# A minibinder at the tyrosine loop of a Paenibacillus aldolase-family protein

A tyrosine, carried on a loop between glycines and an aspartate, was the most distinctive residue of this site. Beside it lay a helical surface bearing a methionine and several charged side chains. The target was an HpcH/HpaI aldolase/citrate lyase domain-containing protein from Paenibacillus, possibly just one domain of it, and the binder was an 82-residue helical miniprotein.

Target: MTEQRNASLTAEKLKRREKLFGTMISCITWTGIVPLLAKRKLDFAIFELEHNHYDWSELEALLRTANMTGLTAFVRVTDIAYHQVSKVLDLGADGVLIPRIERLEQLEQVIDMVRLPPRGKKGVGGYDFAVDDLQEKIARYNKEKQILIQVESPQAAESLDKMLETGEVAGAIVGPYDMSVSLGIPGQFDHPRFRETVMDIIRICDRHRVSCGMFMGGEADMRHWRAQGMNIIWSGSDLGCLLDGYNRLCDMVDKVD

Starting binder: SERIKRIKKNIIRELELVRNAFRKANGPDNDEGDKWLEEAKKIILDVDDDLVDDVDLVSLGLDLAFGFIASNPKLSAYLSSQ

Every complex here was modeled, and every binding outcome is a prediction drawn from those models, not a measurement.

At the start, binder helix 1 ran past the target's M68, Y127 and A130. Helix 3 lay against the target's helices around P35 and R64, and helix 4 reached back to Y127. All mutations were in the binder, and each variant was made from, and compared with, the current lead.

## Helix 1 and the tyrosine loop

E14L+Q82S was superior to the starting design by the score. The binder's E14 had formed a salt bridge with target R64, hydrogen-bonded to Y127 and rested on M68, but it also sat near the negative D128. Leucine simply packed against Y127, while binder L17 and V18 left that ring and S82 gave up the glutamine's contact with target G125. Removing a charge from these partly nonpolar surroundings may have outweighed the lost salt bridge, though the two mutations were not separated. This became the current lead.

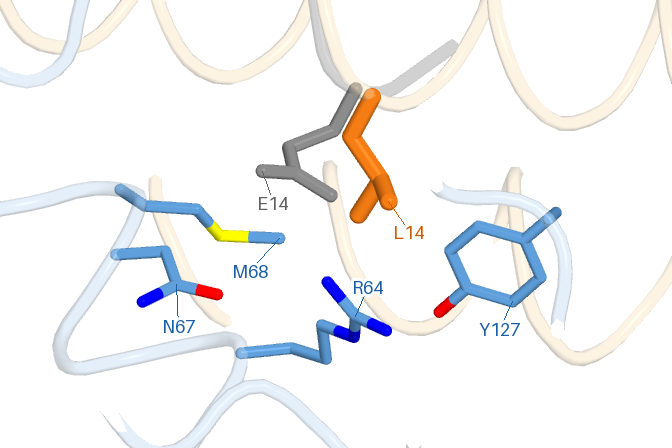
E14L beside target R64, N67, M68 and Y127, with the old side chain gray, the new one orange and target residues blue. Only one of the repeated predictions is pictured each time, with dashes for its possible hydrogen bonds; some don't hold up in repeat predictions, and the text doesn't count them.

R6T+N30D left the score essentially level. Neither original residue had held a steady contact, and afterward T6 only grazed target M68 while D30 stayed clear. The pair was not kept.

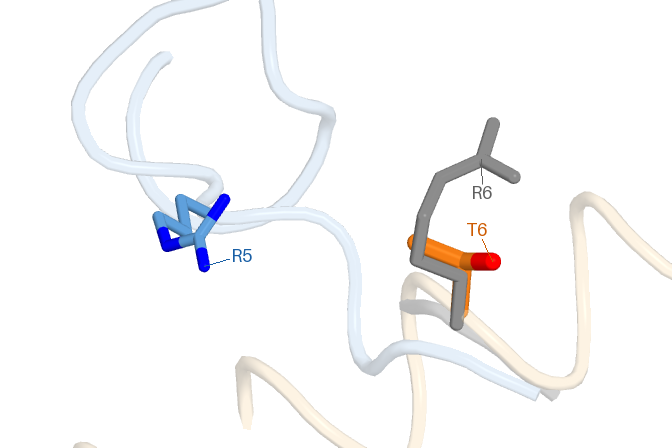
R6T shown with target R5.

K9M+L14G was expected to hurt badly. The model could no longer place the binder reliably. K9 had made no lasting contact, so the likelier cause was glycine, which removed the side chain lying against target Y127 and tends to destabilize helices.

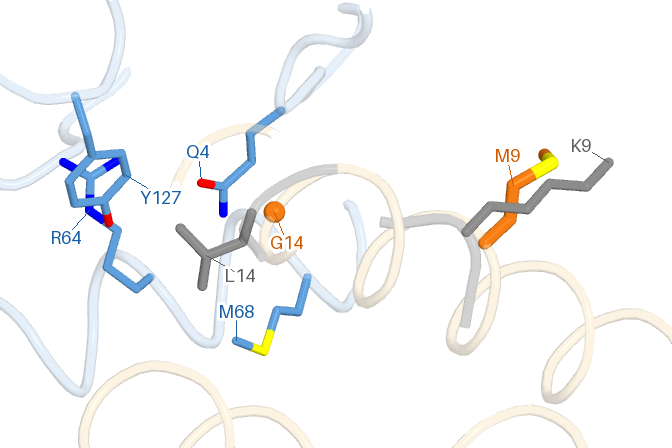
L14G and K9M with target Q4, R64, M68 and Y127.

With R6T+K42E, no appreciable change was predicted, and the lead stood. T6 again just brushed target M68, and position 42, in binder helix 2, stayed off the interface with either charge.

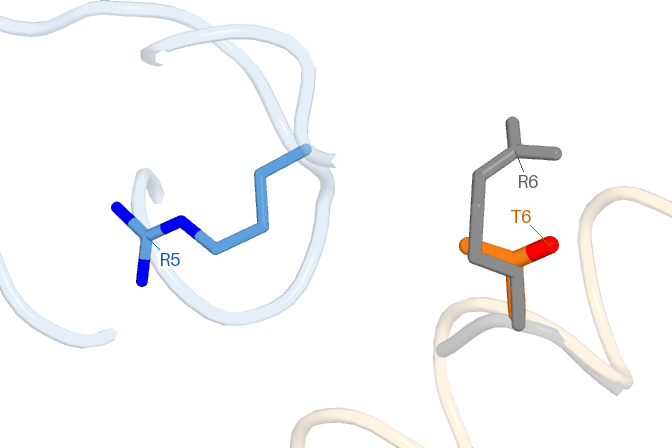
R6T near target R5.

K24L+L79V scored as superior. L24 lay against target A130, as the lysine had, and V79 in helix 4 kept the leucine's contact with Y127 but not with G126. A nonpolar side chain plausibly suited the alanine's methyl group better than lysine did, although the credit could not be divided. Both mutations joined the current lead.

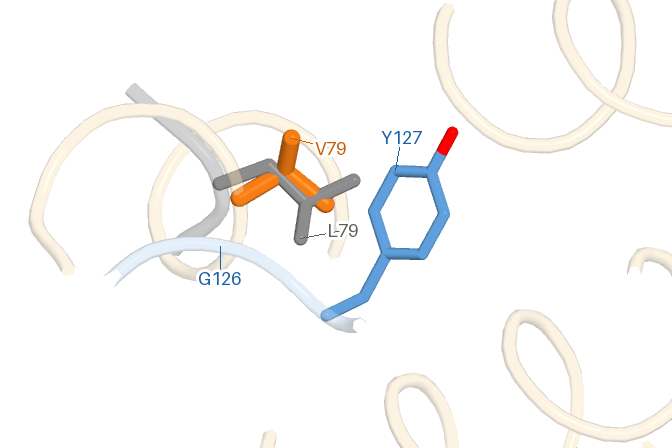
L79V next to target G126 and Y127.

L14E+V79L, which restored two starting residues, was inferior by the score. E14 recovered its bonds to target R64 and Y127, along with its closeness to D128, and L79 still met Y127. Elsewhere, binder L17 and V55 gained packing while D54 and L62 lost some. The extra polar bonds apparently did not offset the costs of this pair.

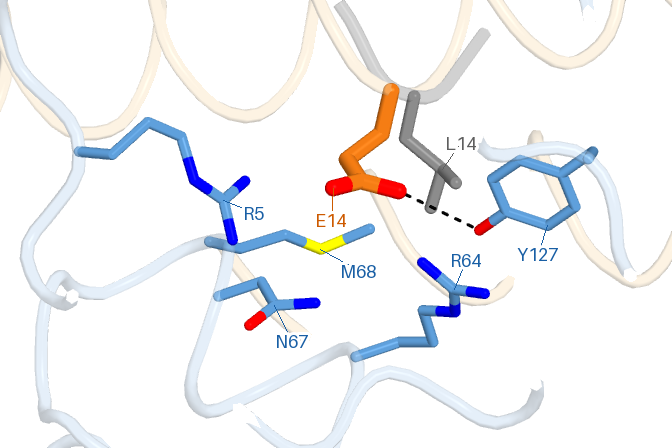
L14E among target R5, R64, N67, M68 and Y127.

## Helix 3 and the neighboring surface

A21M+G61Y was far inferior by the score. Binder A21 had only skimmed target Y127 and A130, and binder G61 had skimmed M68. With both enlarged, no dependable complex emerged, which suggested too little room at one or both positions.

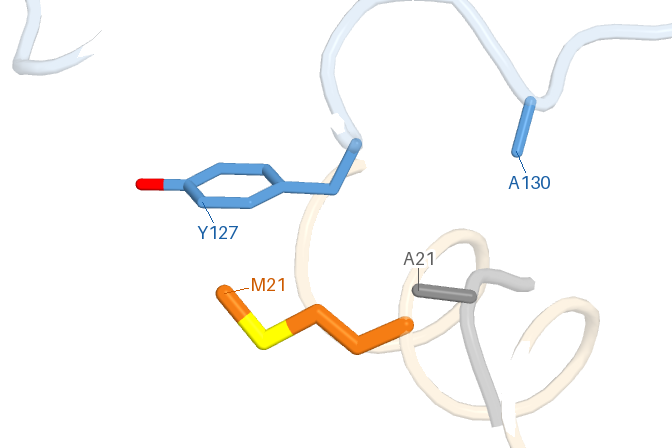
A21M with target Y127 and A130.

V55F+V79K was expected to hurt. Binder V55 had covered target W30 and G32, and phenylalanine extended this to P35 and L36. K79 kept the contact with Y127 and added a salt bridge to target E60. Binder A21 also settled on Y127, while L62 left target A61. The added contacts did not explain the decline.

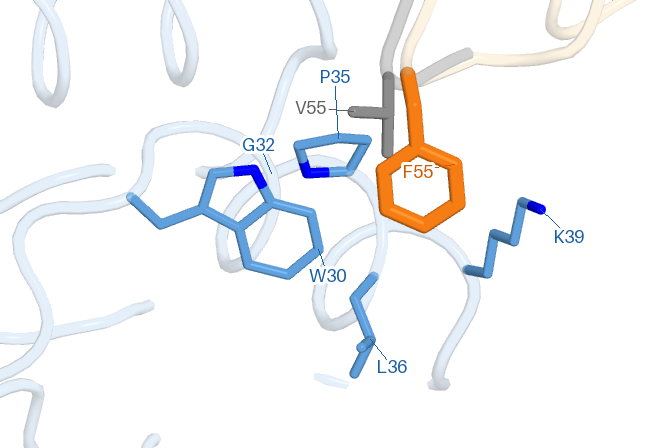
V55F against target W30, G32, P35, L36 and K39.

For L62F+F66Y, the score was markedly inferior. Binder L62 had nestled against target T31, A61 and M68, and F66 against E60, A61 and R64. The variant had no well-defined placement. An aromatic ring at 62 or an added hydroxyl at 66 may have overfilled this central patch.

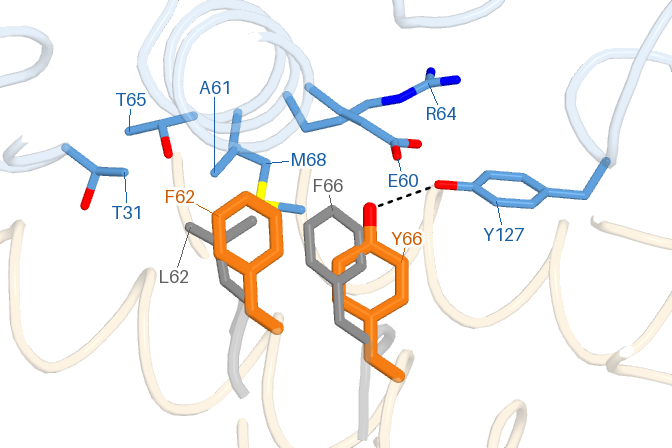
L62F and F66Y with target T31, E60, A61, R64, T65, M68 and Y127.

L14E+V55I came out inferior. Glutamate made the same contacts as before, including its approach to target D128, and I55 reached P35 and L36 as phenylalanine had. Binder L17 moved from D128 to Y127, D54 lost P35, and L62 lost T31. Glutamate's recurrence in lower-scoring variants strengthened the case for leucine at 14, without isolating it.

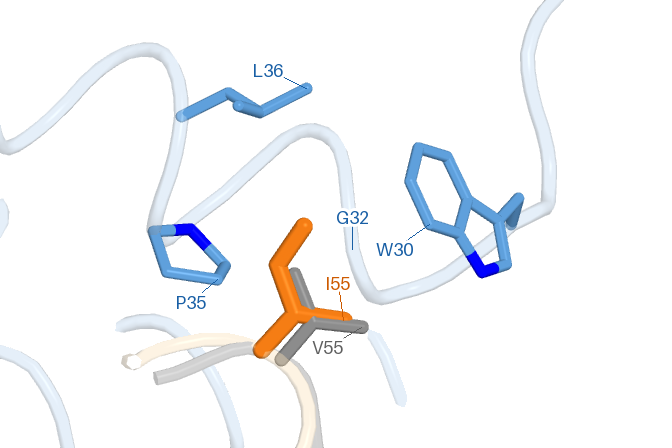
V55I beside target W30, G32, P35 and L36.

R3I+D54N was expected to hurt severely. Binder R3 had leaned on target K39 despite their shared positive charge, and D54 had lain against P35 and K39. Without them, the binder's position became uncertain. Relieving a repulsion should have been benign, so the loss of a negative charge near K39 was one possible cause.

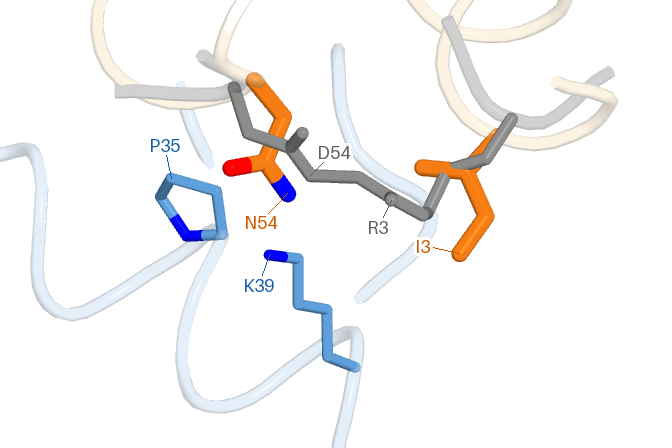
D54N and R3I near target P35 and K39.

V58H+F66N proved much inferior by the score. Binder V58 had fitted among target P35, T65 and M68, while F66 had covered E60, A61 and R64. No convincing binding mode remained. Histidine may have been too bulky for the first site, and asparagine too small and polar for the second.

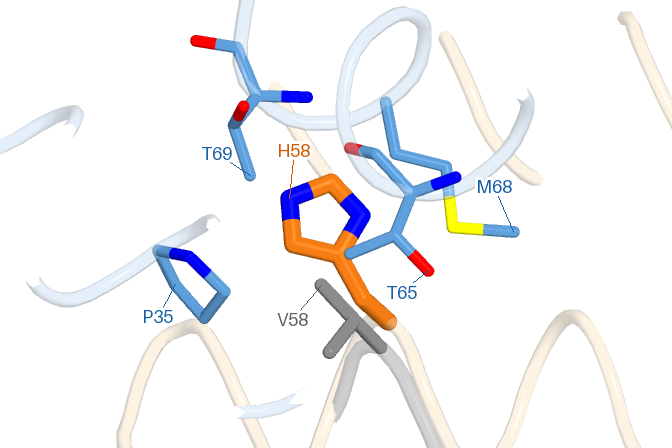
V58H, laid onto the earlier design's pose, with target P35, T65, M68 and T69.

The prediction for L17N+V55L was that it would hurt. Binder L17 had rested on target D128, whereas asparagine hydrogen-bonded to it and touched Y127. L55 spread onto P35 and L36, and binder D54 lost P35. Binder N10 gained a hydrogen bond to the backbone of target N67, and A21 met Y127. These contacts offered no clear cause, but every enlargement of V55 had now accompanied a decline.

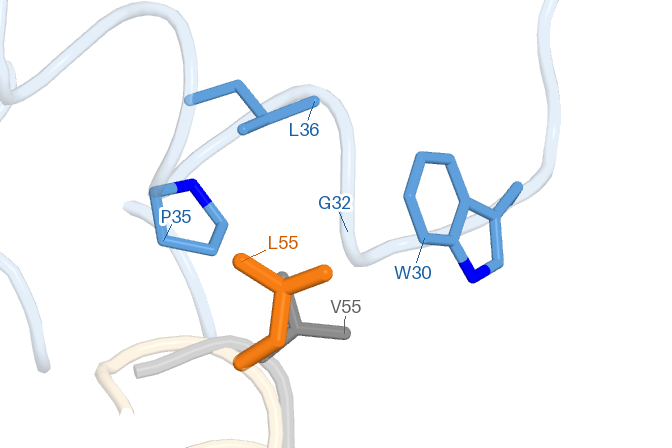
V55L against target W30, G32, P35 and L36.

## Around the methionine and the tyrosine ring

N10F+V79A was inferior by the score. Binder N10 had both touched target M68 and hydrogen-bonded to its backbone. Phenylalanine lay against M68 and target R5 but could not make that bond. A79 still reached Y127, now joined by binder A21 and Y78. The lost hydrogen bond or the smaller side chain at 79 could have been responsible.

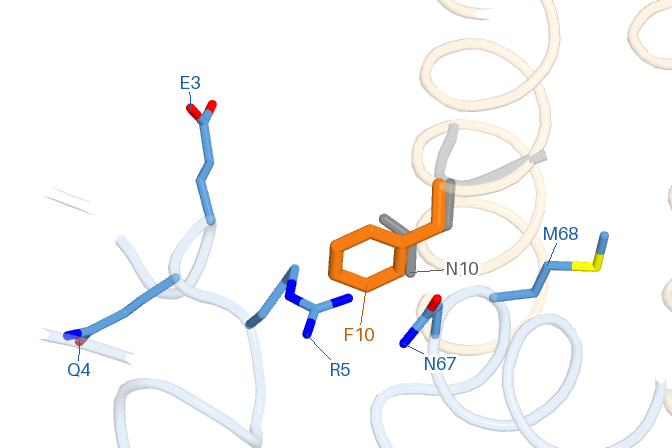
N10F with target E3, Q4, R5, N67 and M68.

V58T+A65H was expected to help substantially. Binder T58, much like valine in shape, stayed against target T65 and M68 but left P35. Binder A65 had made no steady contact, whereas histidine both packed against Y127 and hydrogen-bonded to it. L14 shifted from Y127 to M68. Histidine offers a flat ring and polar nitrogens, a good match for tyrosine and a plausible source of the gain, though it was never tested alone. This became the current lead.

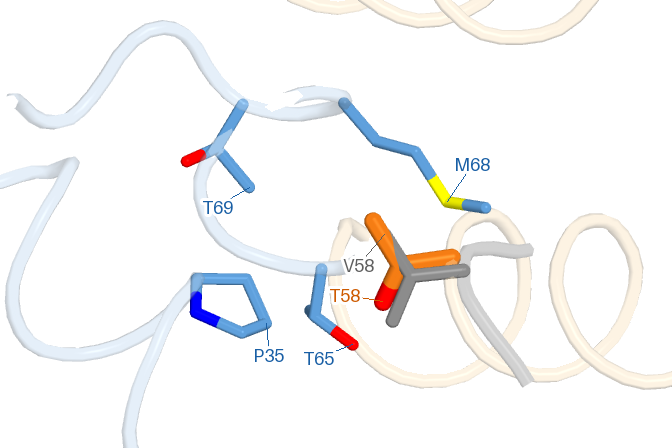
V58T among target P35, T65, M68 and T69.

I11T+N30D was far inferior by the score. Binder I11 had lain against target M68, N30 had been away from the interface, and the variant could not be placed with confidence. A smaller, more polar neighbor for the methionine was a possible cause.

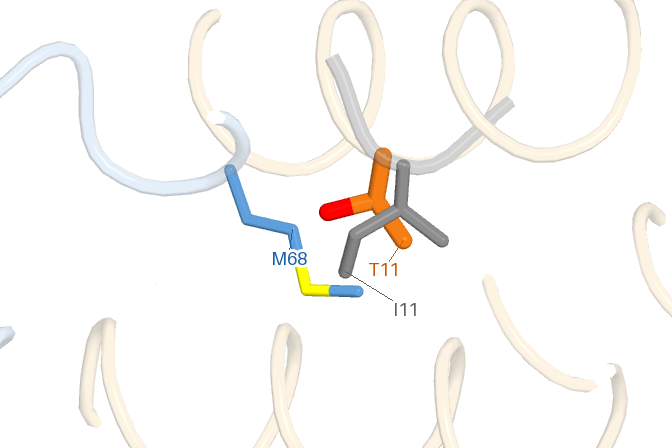
I11T, laid onto the earlier design's pose, beside target M68.

I11T+P28D was likewise expected to hurt greatly. The complex was again poorly defined. Binder P28, a loop residue, had no steady target contact, so any effect of aspartate there was presumably indirect.

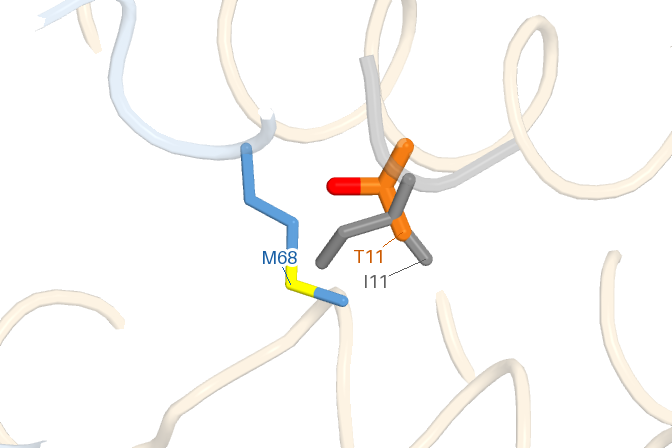
I11T and target M68, with the variant overlaid on the earlier design's pose.

R6T+I11T scored about even with the current lead and was not adopted. T11 kept the contact with target M68, and position 6 went from grazing T69 to grazing M68. Binder T58 gained P35, and binder R13 moved away from the like-charged target R5. Threonine at 11 was therefore tolerable here. The preceding declines may have depended on the loop aspartates, although N30D had seemed harmless in another pairing, and the contacts did not settle the matter.

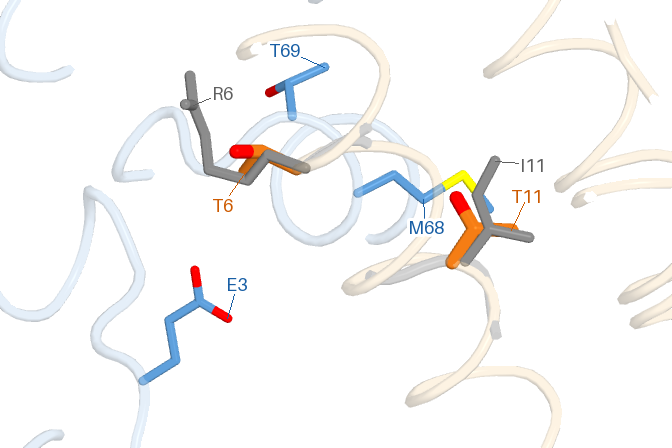
I11T and R6T with target E3, M68 and T69.

## What the target asks of a binder

The best design carried E14L+K24L+V58T+A65H+L79V+Q82S. It was far superior to the start by the score, and its interface was modeled with confidence.

Final binder: SERIKRIKKNIIRLLELVRNAFRLANGPDNDEGDKWLEEAKKIILDVDDDLVDDVDLTSLGLDLHFGFIASNPKLSAYVSSS

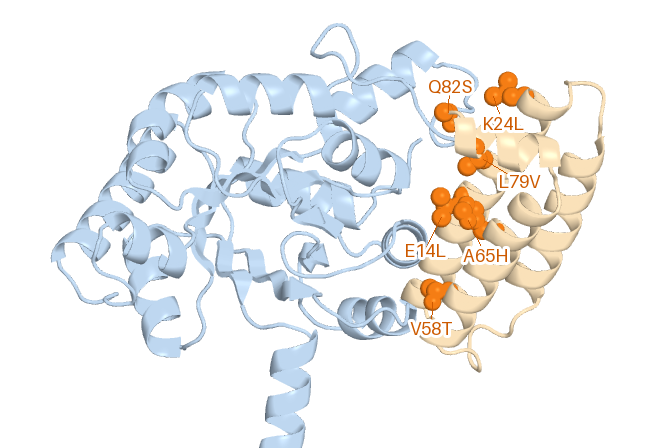
The whole final complex, with the target pale blue, the binder pale orange and side chains that differ from the start as orange spheres.

The predictions favored close coverage of the target's Y127 and M68. Y127 was best served by binder H65, which supplied both a ring and a hydrogen bond, with V79 alongside. M68 was enclosed by binder I11, L14, T58 and L62, while N10 bonded to its backbone. At position 14, leucine was favored over glutamate or glycine.

Along the target's loop, the favored design had L24 against A130, with N20 and S82 hydrogen-bonding to the backbones of A130 and G126. On the helical side, it kept a compact V55 by target W30 and G32, an acidic D54 near K39, and F66 across E60, A61 and R64.

The predictions argued against added bulk at binder positions 21, 55, 58, 61 and 62, against replacing N10, D54 or F66, and against pairing T11 with aspartate at 28 or 30. Because mutations came in pairs, these cautions apply most firmly to the combinations tried. Extra salt bridges and broader contact did not by themselves bring better predicted binding.